Researcher: How can a nanobody satisfy exposed strand backbone, oily side chains and a polar loop all at once? That is the problem posed by this site on an ASCH domain-containing protein from Bifidobacterium.

The target is: MKTVSLITAKIDSKIWPLIRDGKKHYEVRTRSFHSADFIHYVDSIHGYSLGTFALGASYHLQQDTLNCGDTPRDFAFSLSAITREEFDSIFPPDVTTFFVVRILQQVTELNDIFAEEAEQ

The starting binder is: QVQLAETGGGLVQPGGARTLSCAASESISRMLAMGWYRQAPGKPRELVAEILGDGSTEYGDSLKGRFTISRDNAANTVNLQMNNLAPEDTALYYCNALLNRYSNQFEYWGQGTQVTVSS

Backbone model:
């Protein structure tokens, strides 16, 4: 198996330090991550490269799949590690389902992402 | 607070099999997800297997169907059956749980159990 997948995401300068410093552990959005193996962050204003991280398990948070009483939106907010104000500005109030993915360790050798595919 | 305890690690011969178990201090039926990650020295941590509350599973690509995750509700454990082990499977294996019950702590990790496949 040689295929790896990478997604690119723009990130606000206020949020990037949370990823960089290991304080934000989940990426949250309204569309599937399509089982991506890596996420590459770029600055939302200037577009320059910030870093690449391995991704763990992904989850589709819907009311019918939760094992507890919290709403998908409240759980996604809790996983996001950003302020409520920031969360609400990103996700309009009528958004009630979310995809989340675990952010793992930074991959400091970005050009070697595809090298892992050669020998497996 | 949820505590996770891994057992079953150790030294194993190439081609061998081993089962890891993760016992939880709370009922695993309340977990959104539980699973296993591993980390070899000098490499990033990677997903091995995840099982959701509805029983659906996800596996890391590099495992080639050699590993199986399952839930044992009676024992309150999540188990990882590992078959046809090779030296590249040598790593510290971590149990992980995601629980939507405590407003400021959602994710829990065990301390890890070492699996070493002799070269």

Modeller: All structures here are computed, and each outcome reflects how a prediction rates the interface, not a measurement. Numbering runs sequentially along each chain, without an antibody scheme.

Initially, the binder's framework Tyr37 hydrogen-bonds to the strand backbone at target Ala57. The binding loops, CDR1 to CDR3, gather around the target's strand residue Tyr59 and helix residue Phe75, while binder Glu107 forms a salt bridge with target Arg102.

Researcher: What do Met31Leu, Asp54Asn and Glu58Gln do to the binder?

Modeller: This variant ranks better and becomes the working design. In CDR2, Glu58 only grazed the target strand, whereas Gln58 hydrogen-bonds to its Ser58 backbone, perhaps because an amide can donate as well as accept. Asn54 brushes target Thr65, and CDR1 position 31 loses its backbone bond to target Asn67. No single mutation can take the credit.

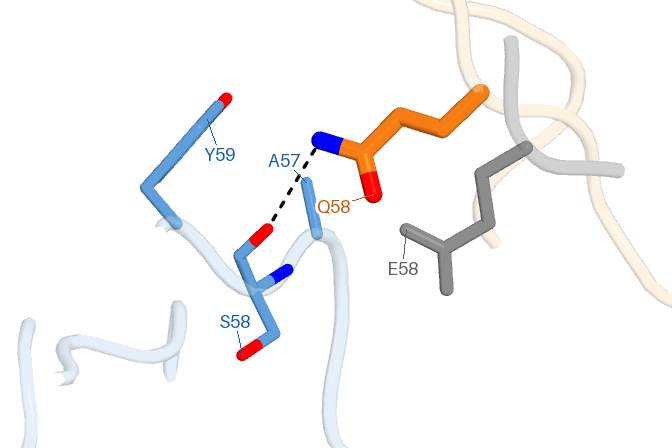
Glu58Gln beside target Ala57, Ser58 and Tyr59, with the old side chain gray, the new one orange and target residues blue. In every panel, a dashed line is a polar contact in that particular model; a bond that most other predictions lack is treated as absent in the text.

Researcher: And Leu52Arg with Gly53Pro, in CDR2?

Modeller: The pair underperforms in silico and is dropped. Leu52 rested against target Tyr59, but arginine only skims that ring, and proline loses glycine's faint contact with target Asn67. Poorer hydrophobic packing or a stiffened loop could be responsible.

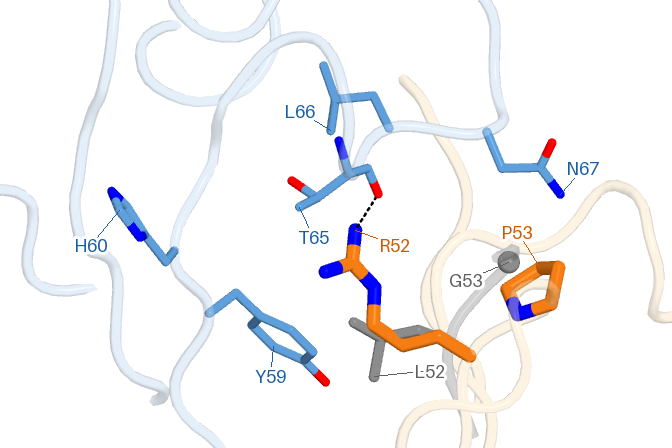
Leu52Arg and Gly53Pro with target Tyr59, His60, Thr65 and Asn67.

Researcher: What about Leu32Ile in CDR1 and Gln105Gly in CDR3?

Modeller: The modelled interface improves, and both are kept. Leu32 lay against target Phe75; Ile32 also reaches Leu66, Asn67 and Cys68 in the target loop, suggesting that its branching fits better. Gln105 had no stable partner, while Gly105 bonds through its backbone to target Ser78, possibly because glycine allows a closer approach.

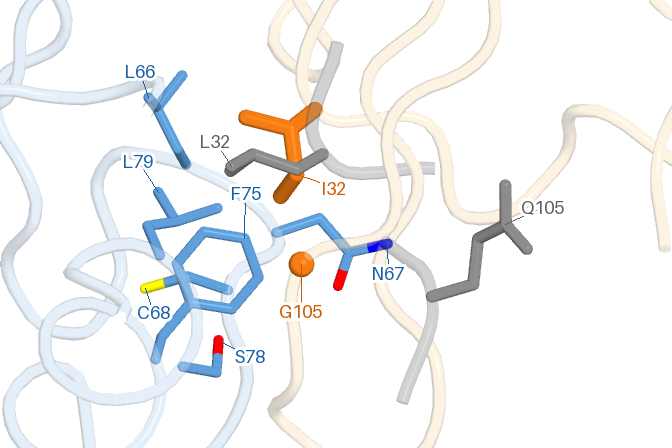
Leu32Ile and Gln105Gly with target Leu66, Asn67, Cys68, Phe75 and Ser78.

Researcher: How do Ile32Lys and Ser103Tyr fare?

Modeller: Together they are predicted to be harmful, so neither stays. Lys32 retains target Phe75 but loses the loop, and Tyr103 in CDR3 gives up serine's backbone bond to that same phenylalanine. The binder shifts. A charged side chain may be ill suited to the patch isoleucine covered.

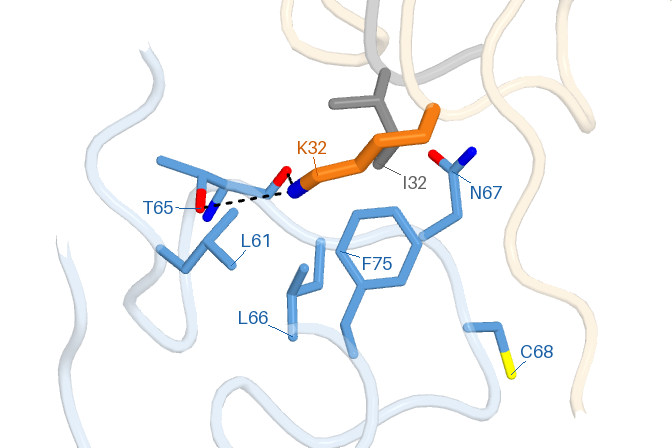
Ile32Lys with target Leu66, Asn67, Cys68 and Phe75.

Researcher: What comes of Ile28Val, Tyr102Gly and Asn104Leu?

Modeller: This variant outperforms the working design in silico and replaces it. Binder positions 28 in CDR1 and 102 in CDR3 have no lasting contact before or after, and Leu104 sits against target Ser78 as asparagine did. Elsewhere, binder Gln39 gains a hydrogen bond to target Gln105, and binder Pro44 meets target Ala54, so the benefit may be indirect.

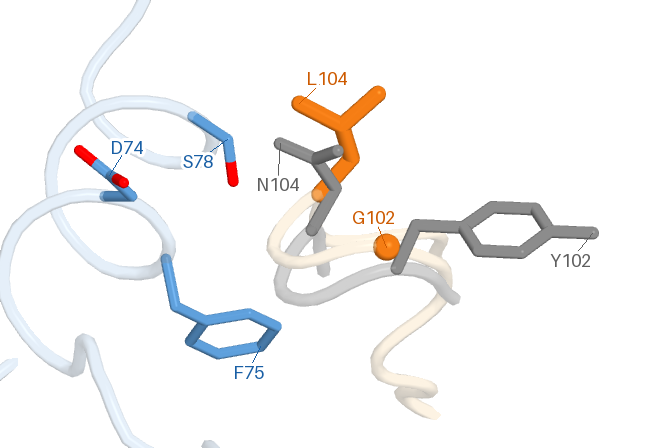
Asn104Leu and Tyr102Gly with target Asp74, Phe75 and Ser78.

Researcher: And Ser103Thr with Leu104Asp?

Modeller: The modelled interaction gets much weaker, and both are discarded. Ser103's hydrogen bond to target Thr71 and Leu104's packing against target Ser78 disappear as the binder docks differently. Placing a carboxylate near target Asp74 might contribute.

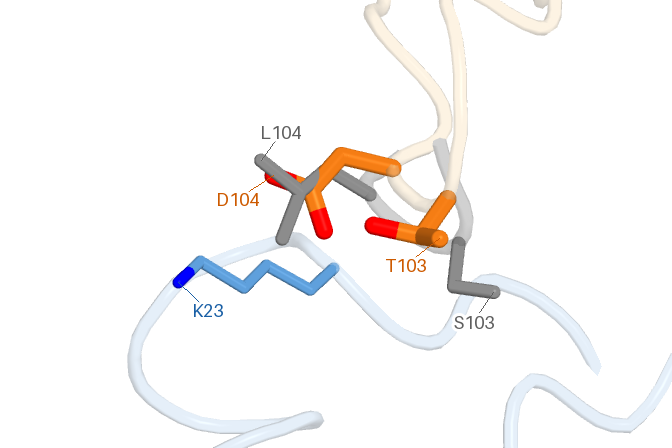
Ser103Thr and Leu104Asp with target Lys23, the old binder overlaid on the new pose.

Researcher: What happens with Leu98Ile and Asn100Tyr, also in CDR3?

Modeller: They rank worse and are left behind. Leu98 contacted target Tyr59, Phe75 and Leu79, while Asn100 bonded to the target backbone at Asn67 and Cys68. In a different docking arrangement, Ile98 meets target His25 and Arg102, and Tyr100 meets target Leu79. A bulky ring probably cannot reproduce the small amide's bonds.

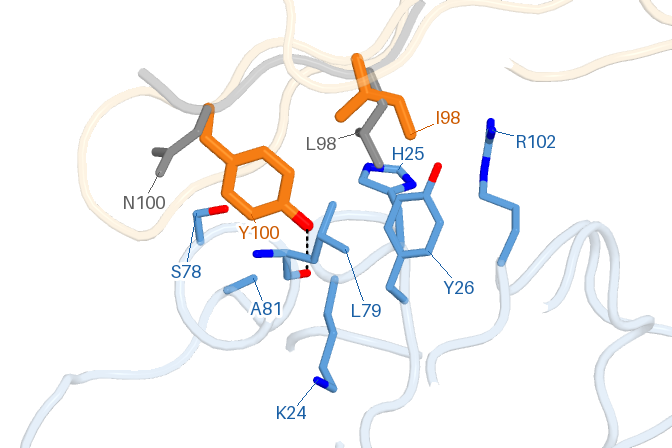
Asn100Tyr and Leu98Ile with target His25, Leu79 and Arg102, the old binder overlaid on the new pose.

Researcher: How about Leu99Ile and Gly105Lys?

Modeller: The modelled interface deteriorates sharply, so the working design stands. The binder sits differently, with Lys105 against target Ala81 in place of glycine's bond to target Ser78. Position 99 loses a glancing contact with target Phe75. Lysine may disfavor the backbone shape glycine adopts.

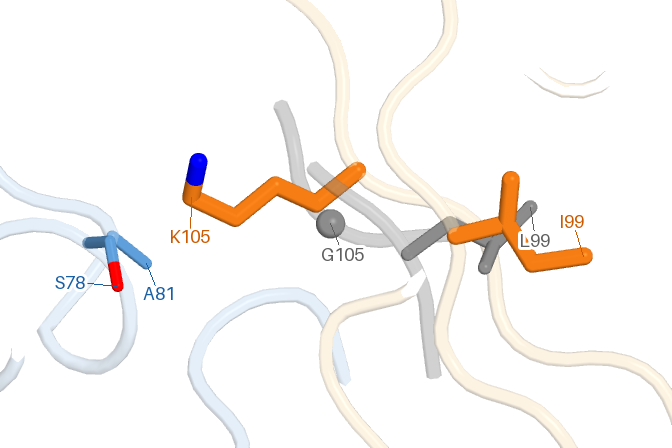
Gly105Lys and Leu99Ile with target Ser78 and Ala81, the old binder overlaid on the new pose.

Researcher: What do Leu98Met and Glu107Met give?

Modeller: A far worse ranking, and neither is retained. The binder cannot be placed reliably, so its new contacts are unknown. Methionine cannot replace Glu107's salt bridge with target Arg102, and may fit Leu98's hydrophobic surroundings less well.

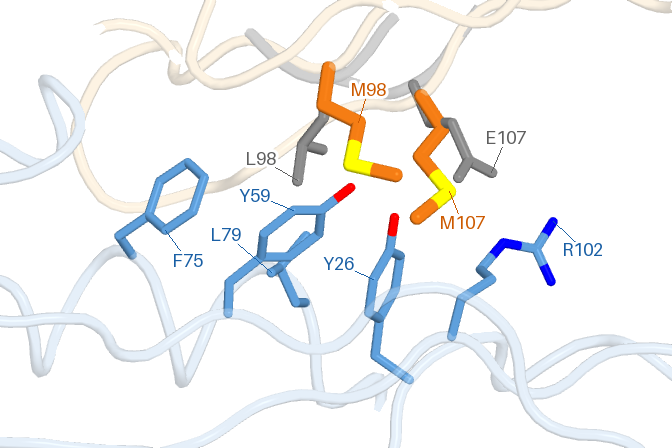
Leu98Met and Glu107Met superposed on the earlier pose, with target Tyr26, Tyr59, Phe75 and Arg102.

Researcher: And Leu52His with Ser103Phe?

Modeller: These are predicted to be very harmful and are dropped. No trustworthy arrangement emerges. Histidine is more polar than the leucine that covered target Tyr59 and Leu66, and phenylalanine lacks a hydroxyl to offer target Thr71; either could matter.

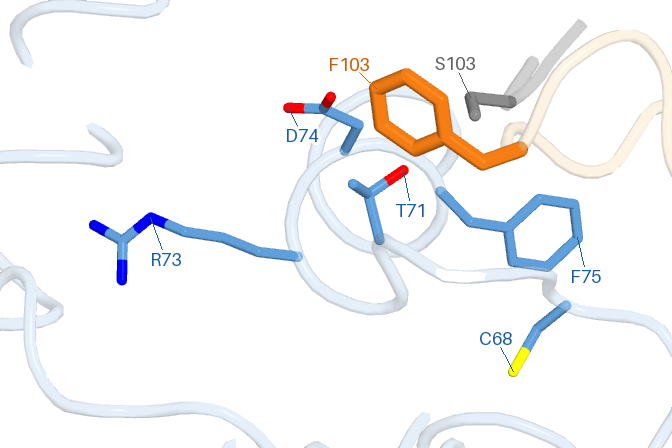
Ser103Phe superposed on the earlier pose, with target Thr71, Asp74 and Phe75.

Researcher: What if Leu98Ile comes with Ser103Arg?

Modeller: That variant underperforms badly in silico and is set aside. Arg103 trades the bond to target Thr71 for a salt bridge with target Asp74. Ile98 keeps target Tyr59 and adds Tyr26, but loses Phe75 and Leu79, and some framework contacts go too. The new charge pair apparently cannot compensate.

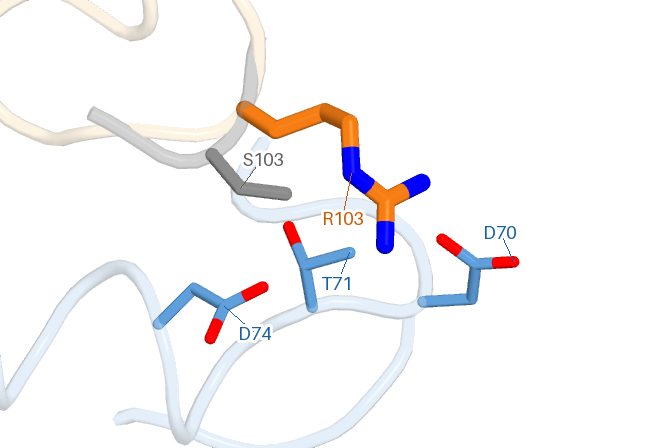
Ser103Arg with target Asp70, Thr71 and Asp74.

Researcher: How do Ile32Met and Leu98Val compare?

Modeller: They rank far worse, leaving the working design unchanged. Met32 reaches target Tyr59 and Leu61 but releases Asn67 and Cys68. Val98 retains only target Phe75, plausibly because it is too short to span strand and helix.

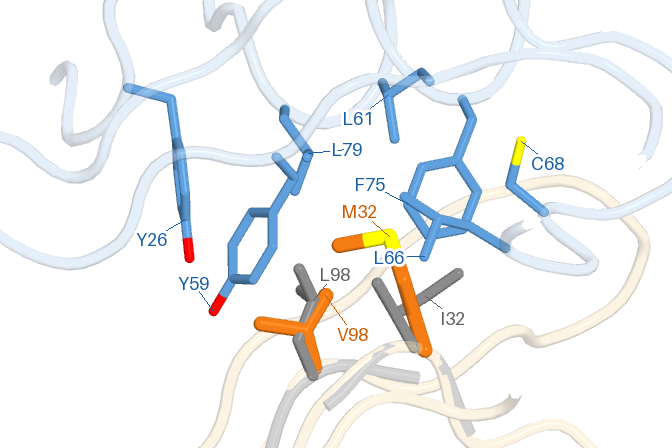
Ile32Met and Leu98Val with target Tyr59, Leu61, Phe75 and Leu79.

Researcher: And Arg30Ile with Phe106Leu?

Modeller: The modelled interaction gets stronger, and both join the working design. Position 30 in CDR1 only brushes the target loop either way, and 106 in CDR3 has no persistent partner. Binder Ser103 gains packing against target Asp74 and a backbone bond to target Ser78, though packing is lost elsewhere. The contacts do not clearly explain the gain.

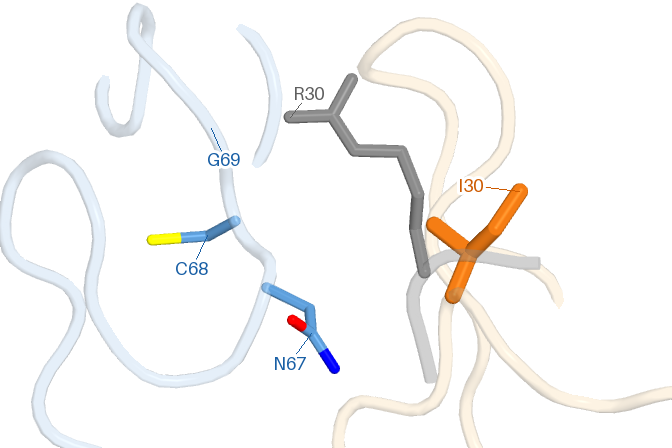
Arg30Ile with target Asn67, Cys68 and Gly69.

Researcher: What about Ala33Pro and Gly105Ile?

Modeller: The pair is predicted to be strongly harmful and is not kept. Ala33 in CDR1 nestled against target Tyr59, and Gly105 bonded to target Ser78; the variant has no dependable placement. Both replacements restrict the backbone, which may distort these loops.

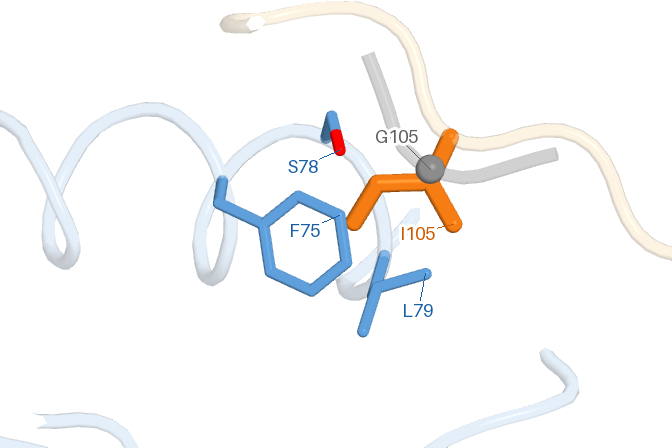
Gly105Ile superposed on the earlier pose, with target Phe75, Ser78 and Leu79.

Researcher: What follows from Ile30Tyr, Glu50Asp and Gln58Leu?

Modeller: The modelled interface deteriorates greatly, so none carries forward. Tyr30 gains packing against target Cys68, and Asp50 in CDR2 preserves glutamate's contacts with target Tyr59. However, Leu58 lacks the amide that bonded to target Ser58, and binder Leu31 and Ile32 let go of target Asn67. Those losses may outweigh the added packing.

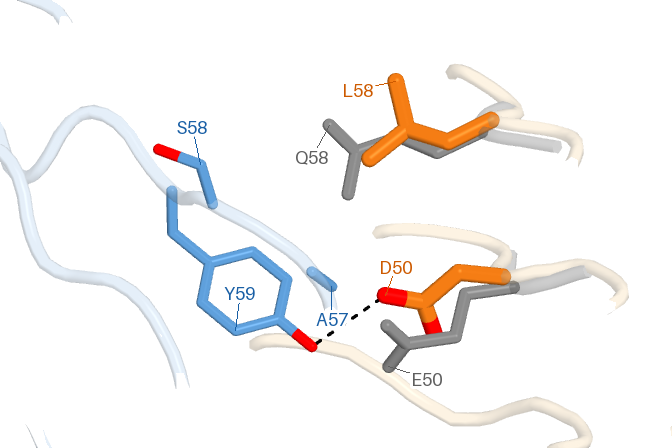
Glu50Asp and Gln58Leu with target Ala57, Ser58 and Tyr59.

Researcher: And Ile32Thr, Asn54Asp and Leu98Met?

Modeller: They rank far worse and are discarded. The docking is too uncertain to read. Threonine offers target Phe75 less hydrophobic surface, aspartate puts charge where Asn54 touched target Leu66, and methionine removes leucine's branching, but these effects cannot be separated.

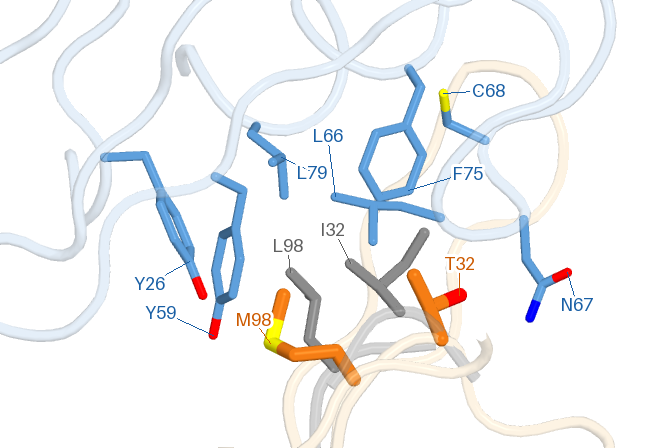
Leu98Met and Ile32Thr superposed on the earlier pose, with target Tyr59, Cys68, Phe75 and Leu79.

Researcher: How does Leu104Asn do with Gly105Ser?

Modeller: The combination underperforms heavily in silico and is dropped. The binder shifts: position 104 loses its light touch on the helix, and 105 bonds to the backbone of target Lys23 instead of to Ser78. Since Asn104 was present in earlier working designs, losing glycine is the likelier cause.

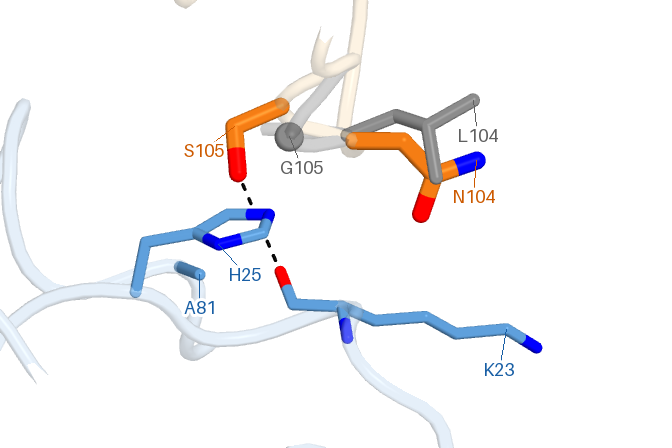
Gly105Ser and Leu104Asn with target Lys23, His25 and Ala81, the old binder overlaid on the new pose.

Researcher: What about Ile32Leu and Glu107Asp?

Modeller: The modelled interaction becomes much weaker, and neither is adopted. Leu32 keeps target Phe75 but loses Asn67 and Cys68. Asp107 preserves the hydrogen bond to target Tyr26 and the salt bridge with target Arg102, though its packing moves from the arginine to the tyrosine. Shape seems to matter even when chemistry is conserved.

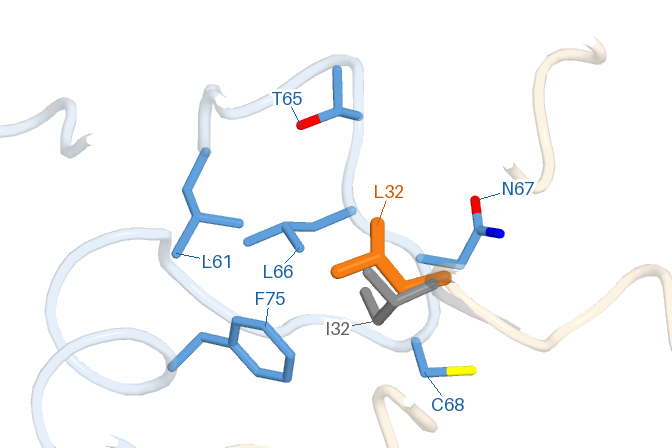
Ile32Leu with target Leu66, Asn67, Cys68 and Phe75.

Researcher: Which design ranks best overall?

Modeller: The one carrying Ile28Val, Arg30Ile, Met31Leu, Leu32Ile, Asp54Asn, Glu58Gln, Tyr102Gly, Asn104Leu, Gln105Gly and Phe106Leu. It ranks far better than the start, with a confidently predicted interface.

Its sequence is: QVQLAETGGGLVQPGGARTLSCAASESVSILIAMGWYRQAPGKPRELVAEILGNGSTQYGDSLKGRFTISRDNAANTVNLQMNNLAPEDTALYYCNALLNRGSLGLEYWGQGTQVTVSS

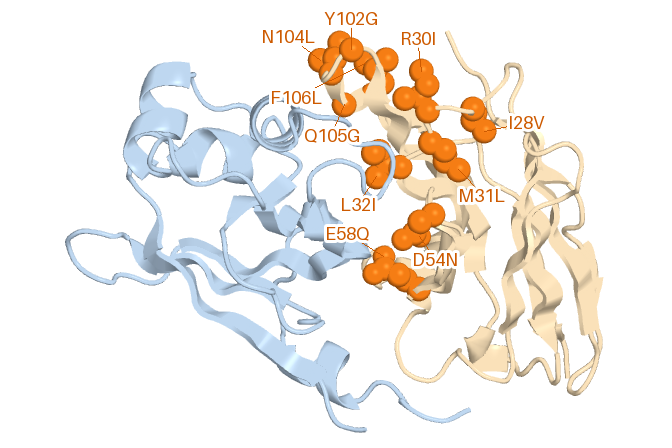
The whole final complex, with the target pale blue, the binder pale orange and side chains that differ from the start as orange spheres.

Researcher: So what does this target want from a binder?

Modeller: The predictions favor closely fitted aliphatic side chains at the center. Binder Leu98 spans target Tyr59, Phe75 and Leu79, binder Ile32 links target Phe75 to the neighboring loop, and binder Ala33 and Leu52 cover target Tyr59.

Around these, they favor hydrogen-bonding groups. The binder's Tyr37, Gln58 and Asn100 engage target backbone, while its Gln39, Glu50 and Glu107 pair with the target's Gln105, Tyr59 and Arg102, respectively. Small residues suit the helix, where binder Ser103 and Gly105 offer their backbones to target Ser78.

Because mutations always came in groups, the cautions are inferences. The predictions argue against reshaping binder positions 32 and 98, putting polar or charged side chains at 32 or 52, removing the amides at 58 and 100, altering Glu107, or enlarging Ser103 and Gly105. They favor preserving this fit over gaining an extra contact at its expense.